Interviewer: The surface this nanobody covers combines hydrophobic strands, the side of a helix and an acidic loop. It belongs to the Fe-S cluster assembly protein HesB from Bacillaceae.

Target sequence: MHITPEAKQLINNILEEQEITGIRLYFKGISCEIPNIGLAFEEPFENDEMYEVDGVQVAMEASIVPYTNELMLDVHTTPYGPGLALVGAKEAE

Starting binder: QLQLVESGGGLVQAGGSMRLSCAASRNIDDASLGWHRQAPGKQRELVAKIGPATITYADSVKGRFTISRDNTKNTVYLQMNSLKVEDTAVYYCAALMAFEAQRYWGQGTQVTVSS

Folding the sequences together gives this model.
């Protein structure tokens, strides 16, 4: 998994604002035989696997860890301004 | 932008119950949602928080309050039981939209607990 410098800056701004240590990736379900992976600004769950990815603390639900090797967390333009996108996982619709 | 609209507040006697609702103007499936409160002359404090996977309560409300969400209705709820006079405050709904990297607040709803 990789986190672009632009995404890291956006994440760090939120982490400082919320006074939390990192992000959490979790299972959202399956779409077209590909797991949907969610992102949340939450503290780790008790049984999460803990990683440091490009200087960001990332907690991962164990079930999704095998699908994260080629993930990239990048900045994406949204109707509401700059946001985050997970690239390399199959996006749901 | 995201609109959050609180409802369900009002006057209630101590020992009573009240349910707050917060309706979001769009999908909240991946949001971290919460209720905060601010009593007169005090700082705003977290009451309860519900993420996609986690629920957290302030110690002062554990066992009395329950946070829940209905993603099909884009709504978060706060069930408040065994209310005390010290629960009197303006209650605010908050949402952190992870993929937008943005936090939103509602306008607040007054809860008044009388003895």

What is the evidence based on?

Designer: Every structure and outcome here is computed rather than measured. Each candidate is built on, and compared with, the best design so far, the incumbent.

Interviewer: Take R26L/E100W, in the binder's CDR1 and CDR3 loops. Both original residues rest against target Y80. Is that bad news for binding?

Designer: No, the prediction is neutral, so the incumbent stays. L26 loses steady contact, while W100 meets target T78 and Y80. Binder F99 gains a hydrogen bond to target H76 but leaves L39 and L86, so gains and losses may cancel.

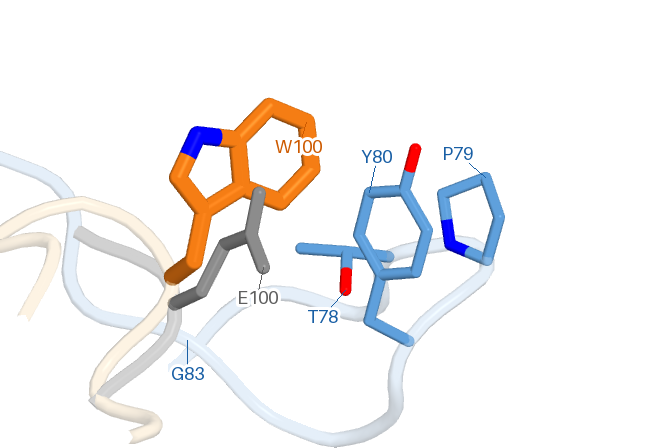
E100W beside target T78 and Y80, with the old side chain gray, the new one orange and target residues blue. Only one of the repeated predictions is pictured each time, with dashes for its possible hydrogen bonds; the text goes by what most predictions agree on, which may be fewer bonds.

Interviewer: R26K/D30F changes the contact with target Y80 and a CDR1 aspartate that grazes target Y26, K28 and L39. Where does it land relative to the incumbent?

Designer: Far below it in predicted binding, with no reliable pose. Losing a negative charge near target K28 may hurt, but neither change is isolated.

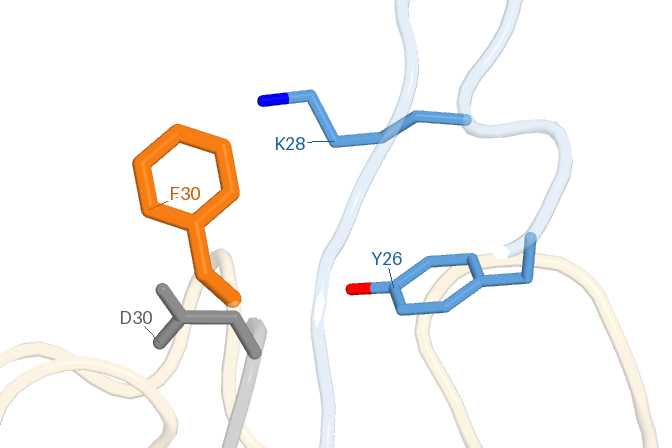
D30F beside target Y26 and K28.

Interviewer: In CDR2, P52 lies against target Y26 and A40; in CDR3, R103 brushes target Q18. Is binding lower or higher after P52D/R103D?

Designer: Much lower, as modelled, and the binder's placement is uncertain. Aspartate may be a poor substitute for proline's rigid, nonpolar ring.

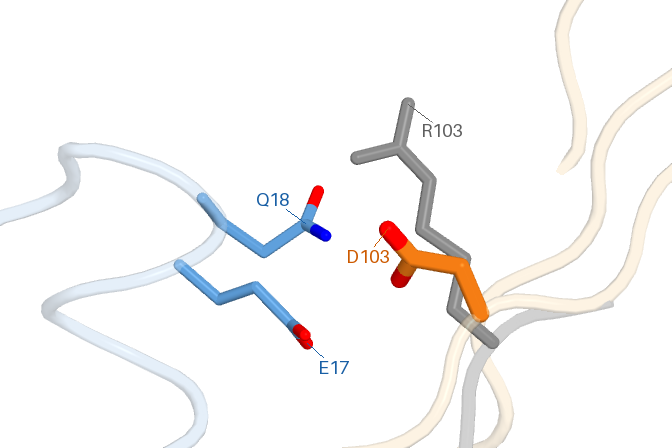
R103D overlaid on the incumbent's pose, near target E17 and Q18.

Interviewer: G51 in CDR2 skims target E42, and A98 in CDR3 sits against target L39 and F41. Predict the consequence of G51Y/A98I for engagement.

Designer: Probably weaker engagement. No dependable pose emerges, though both changes enlarge small residues, which suggests crowding.

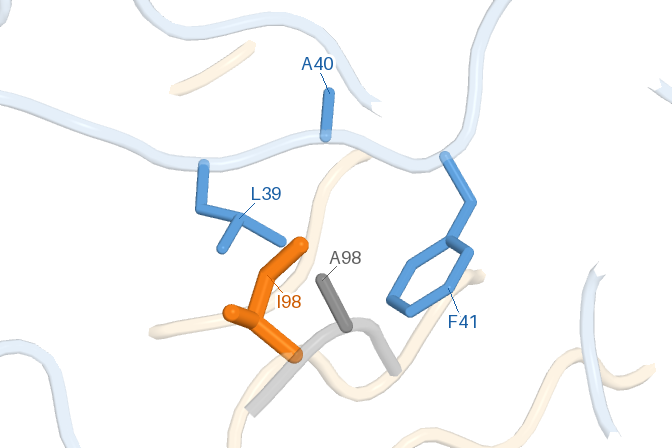
A98I beside target L39, A40 and F41.

Interviewer: T54 in CDR2 hydrogen-bonds to target E42 and touches F45. F99 in CDR3 contacts target L39, L84 and L86. Is T54L/F99W bad news?

Designer: No, good news: predicted binding rises, making this the incumbent. L54 gives up the side-chain hydrogen bond but keeps its backbone bond and packing. W99 retains the backbone pairing with target L84 and adds G38 and A85. The larger ring plausibly covers these hydrophobic strands better, though the gain belongs to the pair.

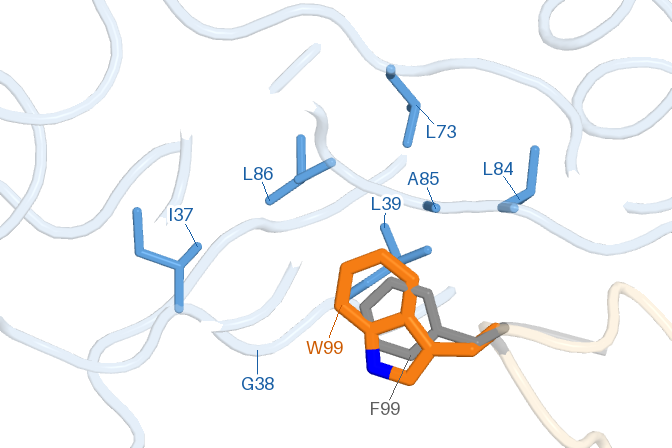
F99W among target G38, L39, L84, A85 and L86.

Interviewer: Binder P52 now touches target Y26, A40 and E42, while Y104 in CDR3 hardly reaches target Y80. Where does P52N/Y104I land?

Designer: Far below the incumbent in the predictions, without a trustworthy pose. Another polar replacement for P52 accompanies a large loss, so the proline may support the loop's shape or packing.

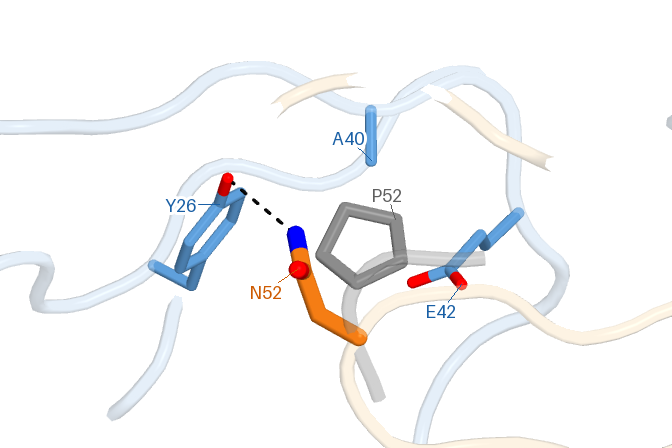
P52N beside target Y26, A40 and E42.

Interviewer: R26W/G51H puts rings at the binder positions touching target Y80 and grazing E42. Is binding lower or higher?

Designer: Predicted binding is much lower. The structure is too uncertain for reading contacts, but position 51 may again be short of room.

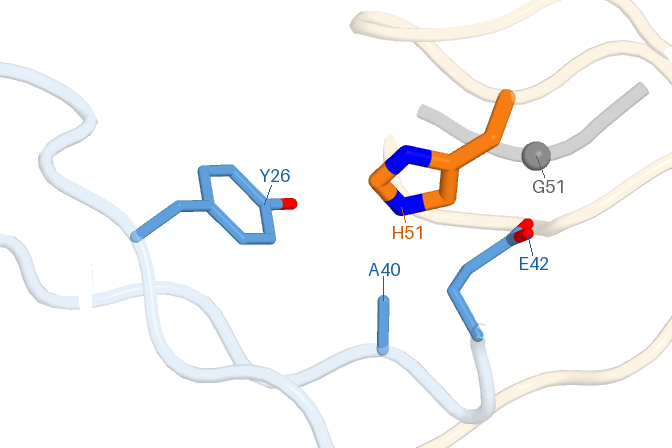
G51H near target Y26, A40 and E42.

Interviewer: R26K/G51Q puts flexible side chains at those same sites, by target Y80 and E42. What do you predict for engagement?

Designer: Probably weaker. Q51 hydrogen-bonds to the backbone of target F41, but K26 has no stable partner, and binder P52, L54 and E100 lose target A40, F45 and Y80 respectively. The new bond seems not to repay the disturbed packing.

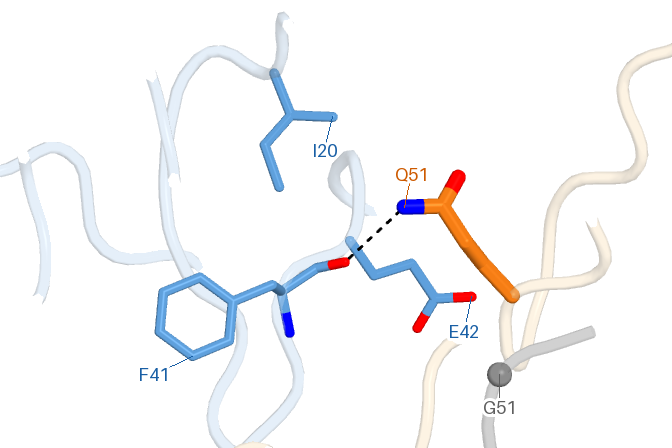
G51Q beside target I20, F41 and E42.

Interviewer: Binder D30 now forms a salt bridge with target K28, and A98 still meets target L39 and F41. Is D30Y/A98S bad news?

Designer: Yes, modelled binding suffers. Y30 touches target K28 without the charge pairing, and S98 adds a hydrogen bond to the backbone of target L39. The lost bridge, or a hydroxyl in greasy surroundings, could be responsible.

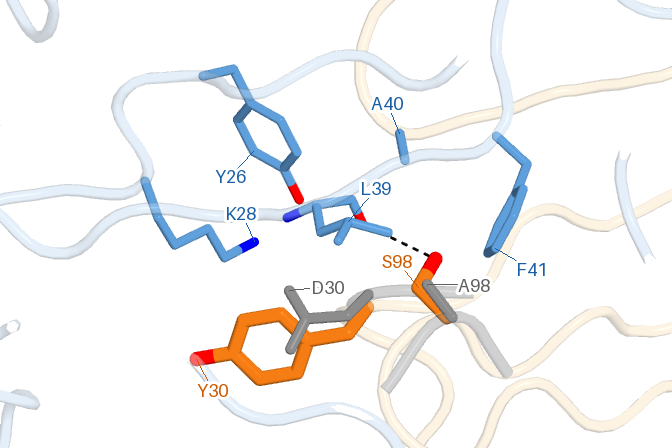
A98S and D30Y with target Y26, K28, L39 and F41.

Interviewer: S32V/Q102K changes CDR1 and CDR3 residues with no lasting hold on the target. Where does this candidate land?

Designer: Above the incumbent in predicted binding, so both changes carry forward. V32 only brushes target F41 and E42, and K102 target I14 and Y80, while binder L54 picks up target E43. Such light contacts don't clearly explain the gain.

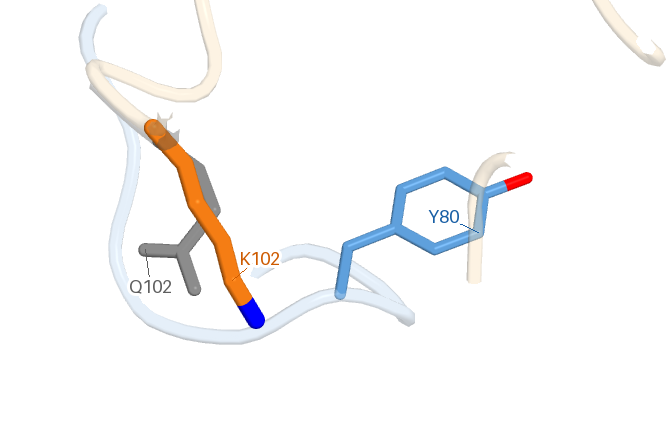
Q102K near target Y80.

Interviewer: Binder D30 now hydrogen-bonds to target Y26 besides pairing with K28, and G51 still skims target E42. Is binding lower or higher after D30Y/G51R?

Designer: Far lower by prediction, with no convincing pose. This plausibly combines two liabilities: removing a well-matched acid and enlarging the glycine.

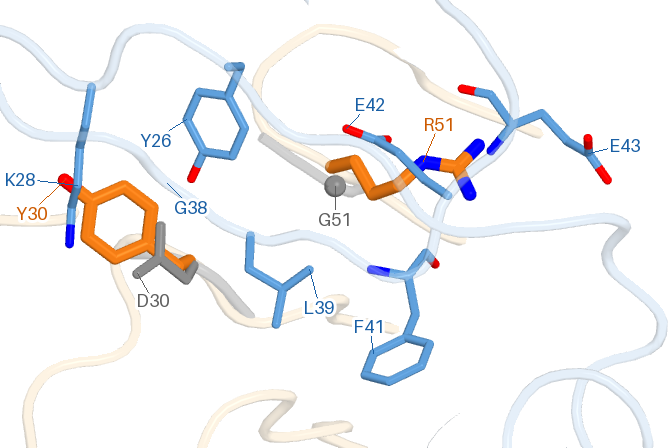
D30Y/G51R overlaid on the incumbent's pose, near target Y26, K28, F41 and E42.

Interviewer: Binder L54 lies along target E42, E43 and F45, and W99 covers the patch around target L39 and L84. Predict the consequence of L54S/W99F.

Designer: Probably much weaker engagement. S54 adds a hydrogen bond to target E42 but packs only against F45. F99 lacks the contacts with target G38, A85 and L86, and binder A101 leaves target L10. Thinner packing in both loops is the likely cost.

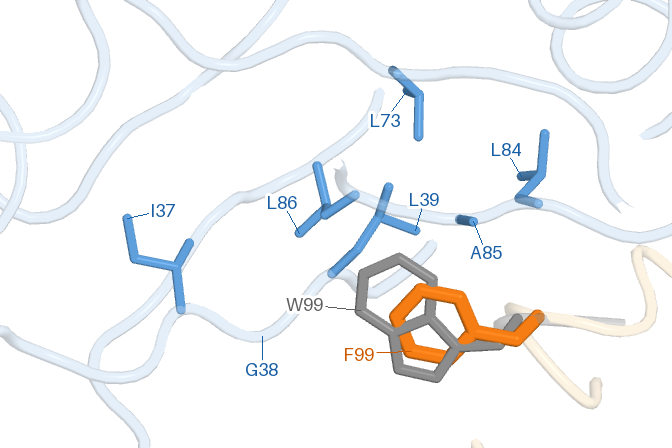
W99F among target G38, L39, L84, A85 and L86.

Interviewer: R26I/A98M replaces the arginine on target Y80 and the alanine on target L39 and F41. Frankly, is that bad news?

Designer: Yes, binding is expected to suffer. I26 keeps target Y80 and M98 adds target A40, but binder D30 loses packing against target K28, and W99 against G38. Methionine may push its neighbours out of place.

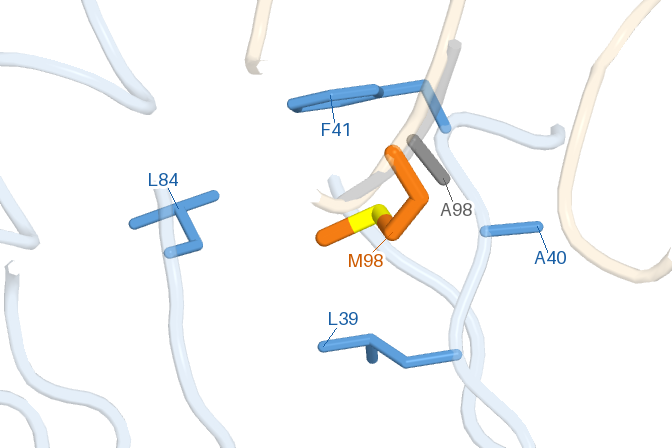
A98M beside target L39, A40, F41 and L84.

Interviewer: In CDR2, A53 and L54 both touch target F45 and bond through their backbones to target E42. Where does A53R/L54F land?

Designer: Far below the incumbent, as computed. R53 finds a salt bridge with target E61 but approaches target R24, a like charge, and F54 scarcely reaches target E42. Both backbone bonds to that glutamate vanish, suggesting the loop loses its anchor.

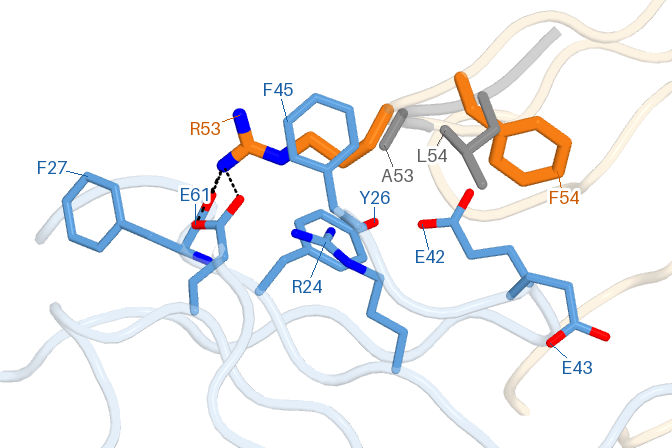
A53R/L54F with target R24, E42, F45 and E61.

Interviewer: Binder R26 rests on target Y80, and R103 now forms a salt bridge with target E17. Is binding lower or higher after R26Y/R103E?

Designer: Higher in the prediction, and this becomes the incumbent. E103 hydrogen-bonds to target Q18 on the helix, while Y26 makes no persistent contact. With a salt bridge lost, the contacts don't account for the improvement.

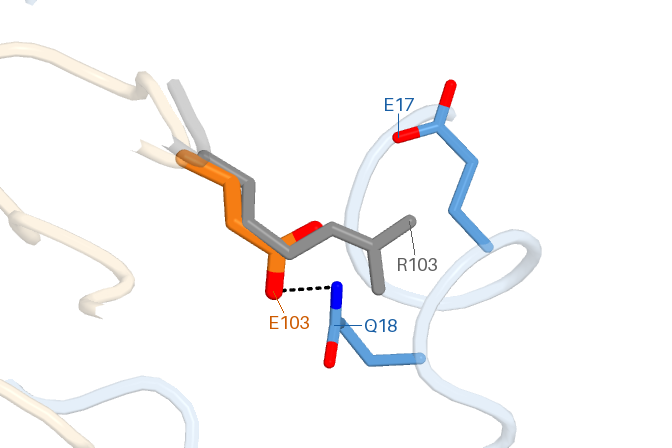
R103E beside target E17 and Q18.

Interviewer: L54Y/E103V alters the leucine on target E42, E43 and F45, and the glutamate bonded to target Q18. What happens to engagement?

Designer: It probably weakens. Y54 keeps those contacts and adds a hydrogen bond to the backbone of target P44, but V103 merely grazes the helix. Losing the bond to target Q18 may outweigh the addition.

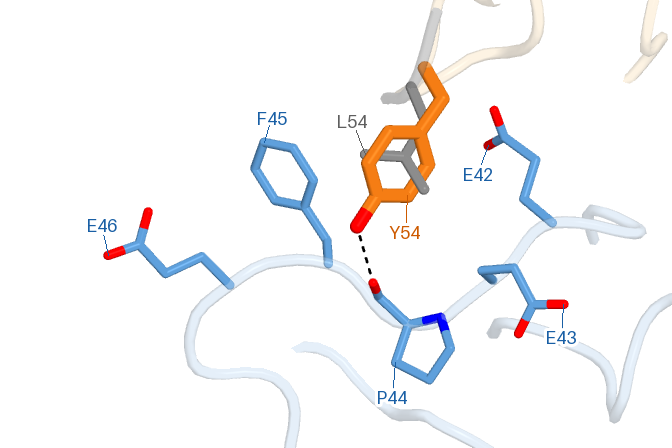
L54Y along target E42, E43, P44 and F45.

Interviewer: L54G/W99Y shrinks the residues covering the target's acidic loop and its strands around L39 and L84. Is that bad news?

Designer: Yes, predicted binding falls. G54 loses the backbone bond to target E42. Y99 hydrogen-bonds to the backbone of target L39 but gives up G38, A85 and L86. A looser loop and less buried surface could both contribute.

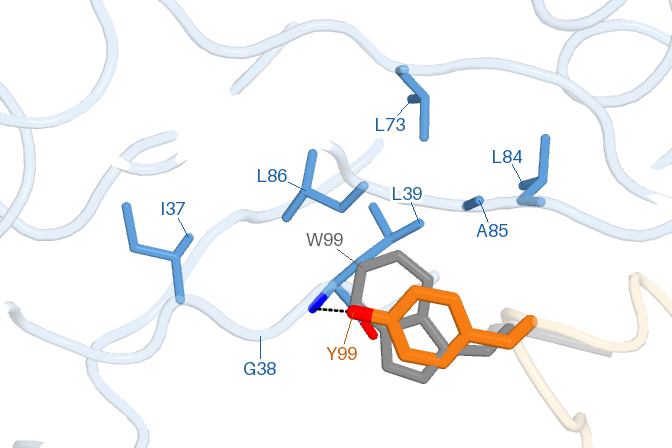
W99Y among target G38, L39, L84, A85 and L86.

Interviewer: L54T/W99F restores the starting residues at those sites, against target F45 and the strand leucines. Where does it land?

Designer: On par in predicted binding, so the incumbent stays. T54 regains its side-chain bond to target E42, and F99 contacts target L39, L84 and L86. The earlier advantage of L54 with W99 apparently depends on context. This also casts suspicion on serine in L54S/W99F, although the backgrounds differ.

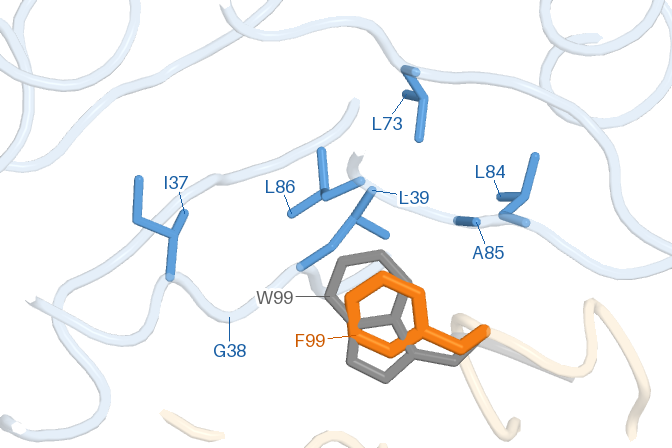
W99F beside target L39, L84 and L86.

Interviewer: D29 in CDR1 lightly touches target Y26 and K28, while binder L54 covers target E42, E43 and F45. Is binding lower or higher after D29E/L54R?

Designer: Lower, as modelled. E29 gains a salt bridge with target K28. R54 keeps the backbone bond to target E42 and adds a hydrogen bond to the backbone of P44, but loses leucine's packing, which may matter more.

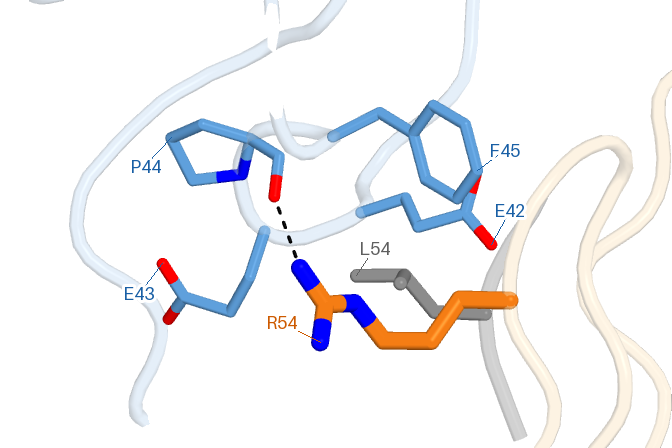
L54R beside target E42, E43, P44 and F45.

Interviewer: Which design is best overall?

Designer: The one carrying R26Y/S32V/T54L/F99W/Q102K/R103E. It is predicted to bind far better than the start, with a confidently modelled interface.

Final binder: QLQLVESGGGLVQAGGSMRLSCAASYNIDDAVLGWHRQAPGKQRELVAKIGPALITYADSVKGRFTISRDNTKNTVYLQMNSLKVEDTAVYYCAALMAWEAKEYWGQGTQVTVSS

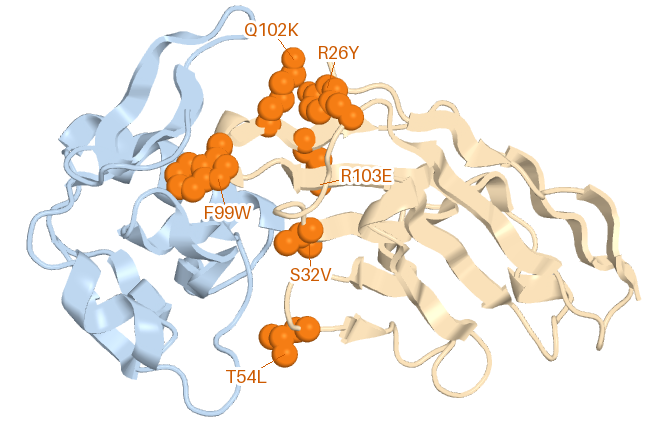
The final complex, with the target pale blue, the binder pale orange and side chains that differ from the start as orange spheres.

Interviewer: What does this target want from a binder?

Designer: The predictions favor a hydrophobic CDR3 surface. An aromatic at 99, tryptophan or in some settings phenylalanine, covers target L39, L84 and L86 and pairs with the L84 backbone. A small alanine at 98 fits against target L39 and F41, while binder L96 and A101 meet the helix and E103 bonds to target Q18.

In CDR2, they favor glycine at 51, proline at 52, and backbone bonds from 53 and 54 to target E42, with alanine at 53 and leucine or threonine at 54 against target F45. In CDR1, aspartate at 30 suits target Y26 and K28.

They argue against enlarging binder positions 51 or 98, making 52 polar, putting an aromatic at 30, or trading packing for an extra polar bond. Because the changes come in pairs, each single-position preference remains an inference.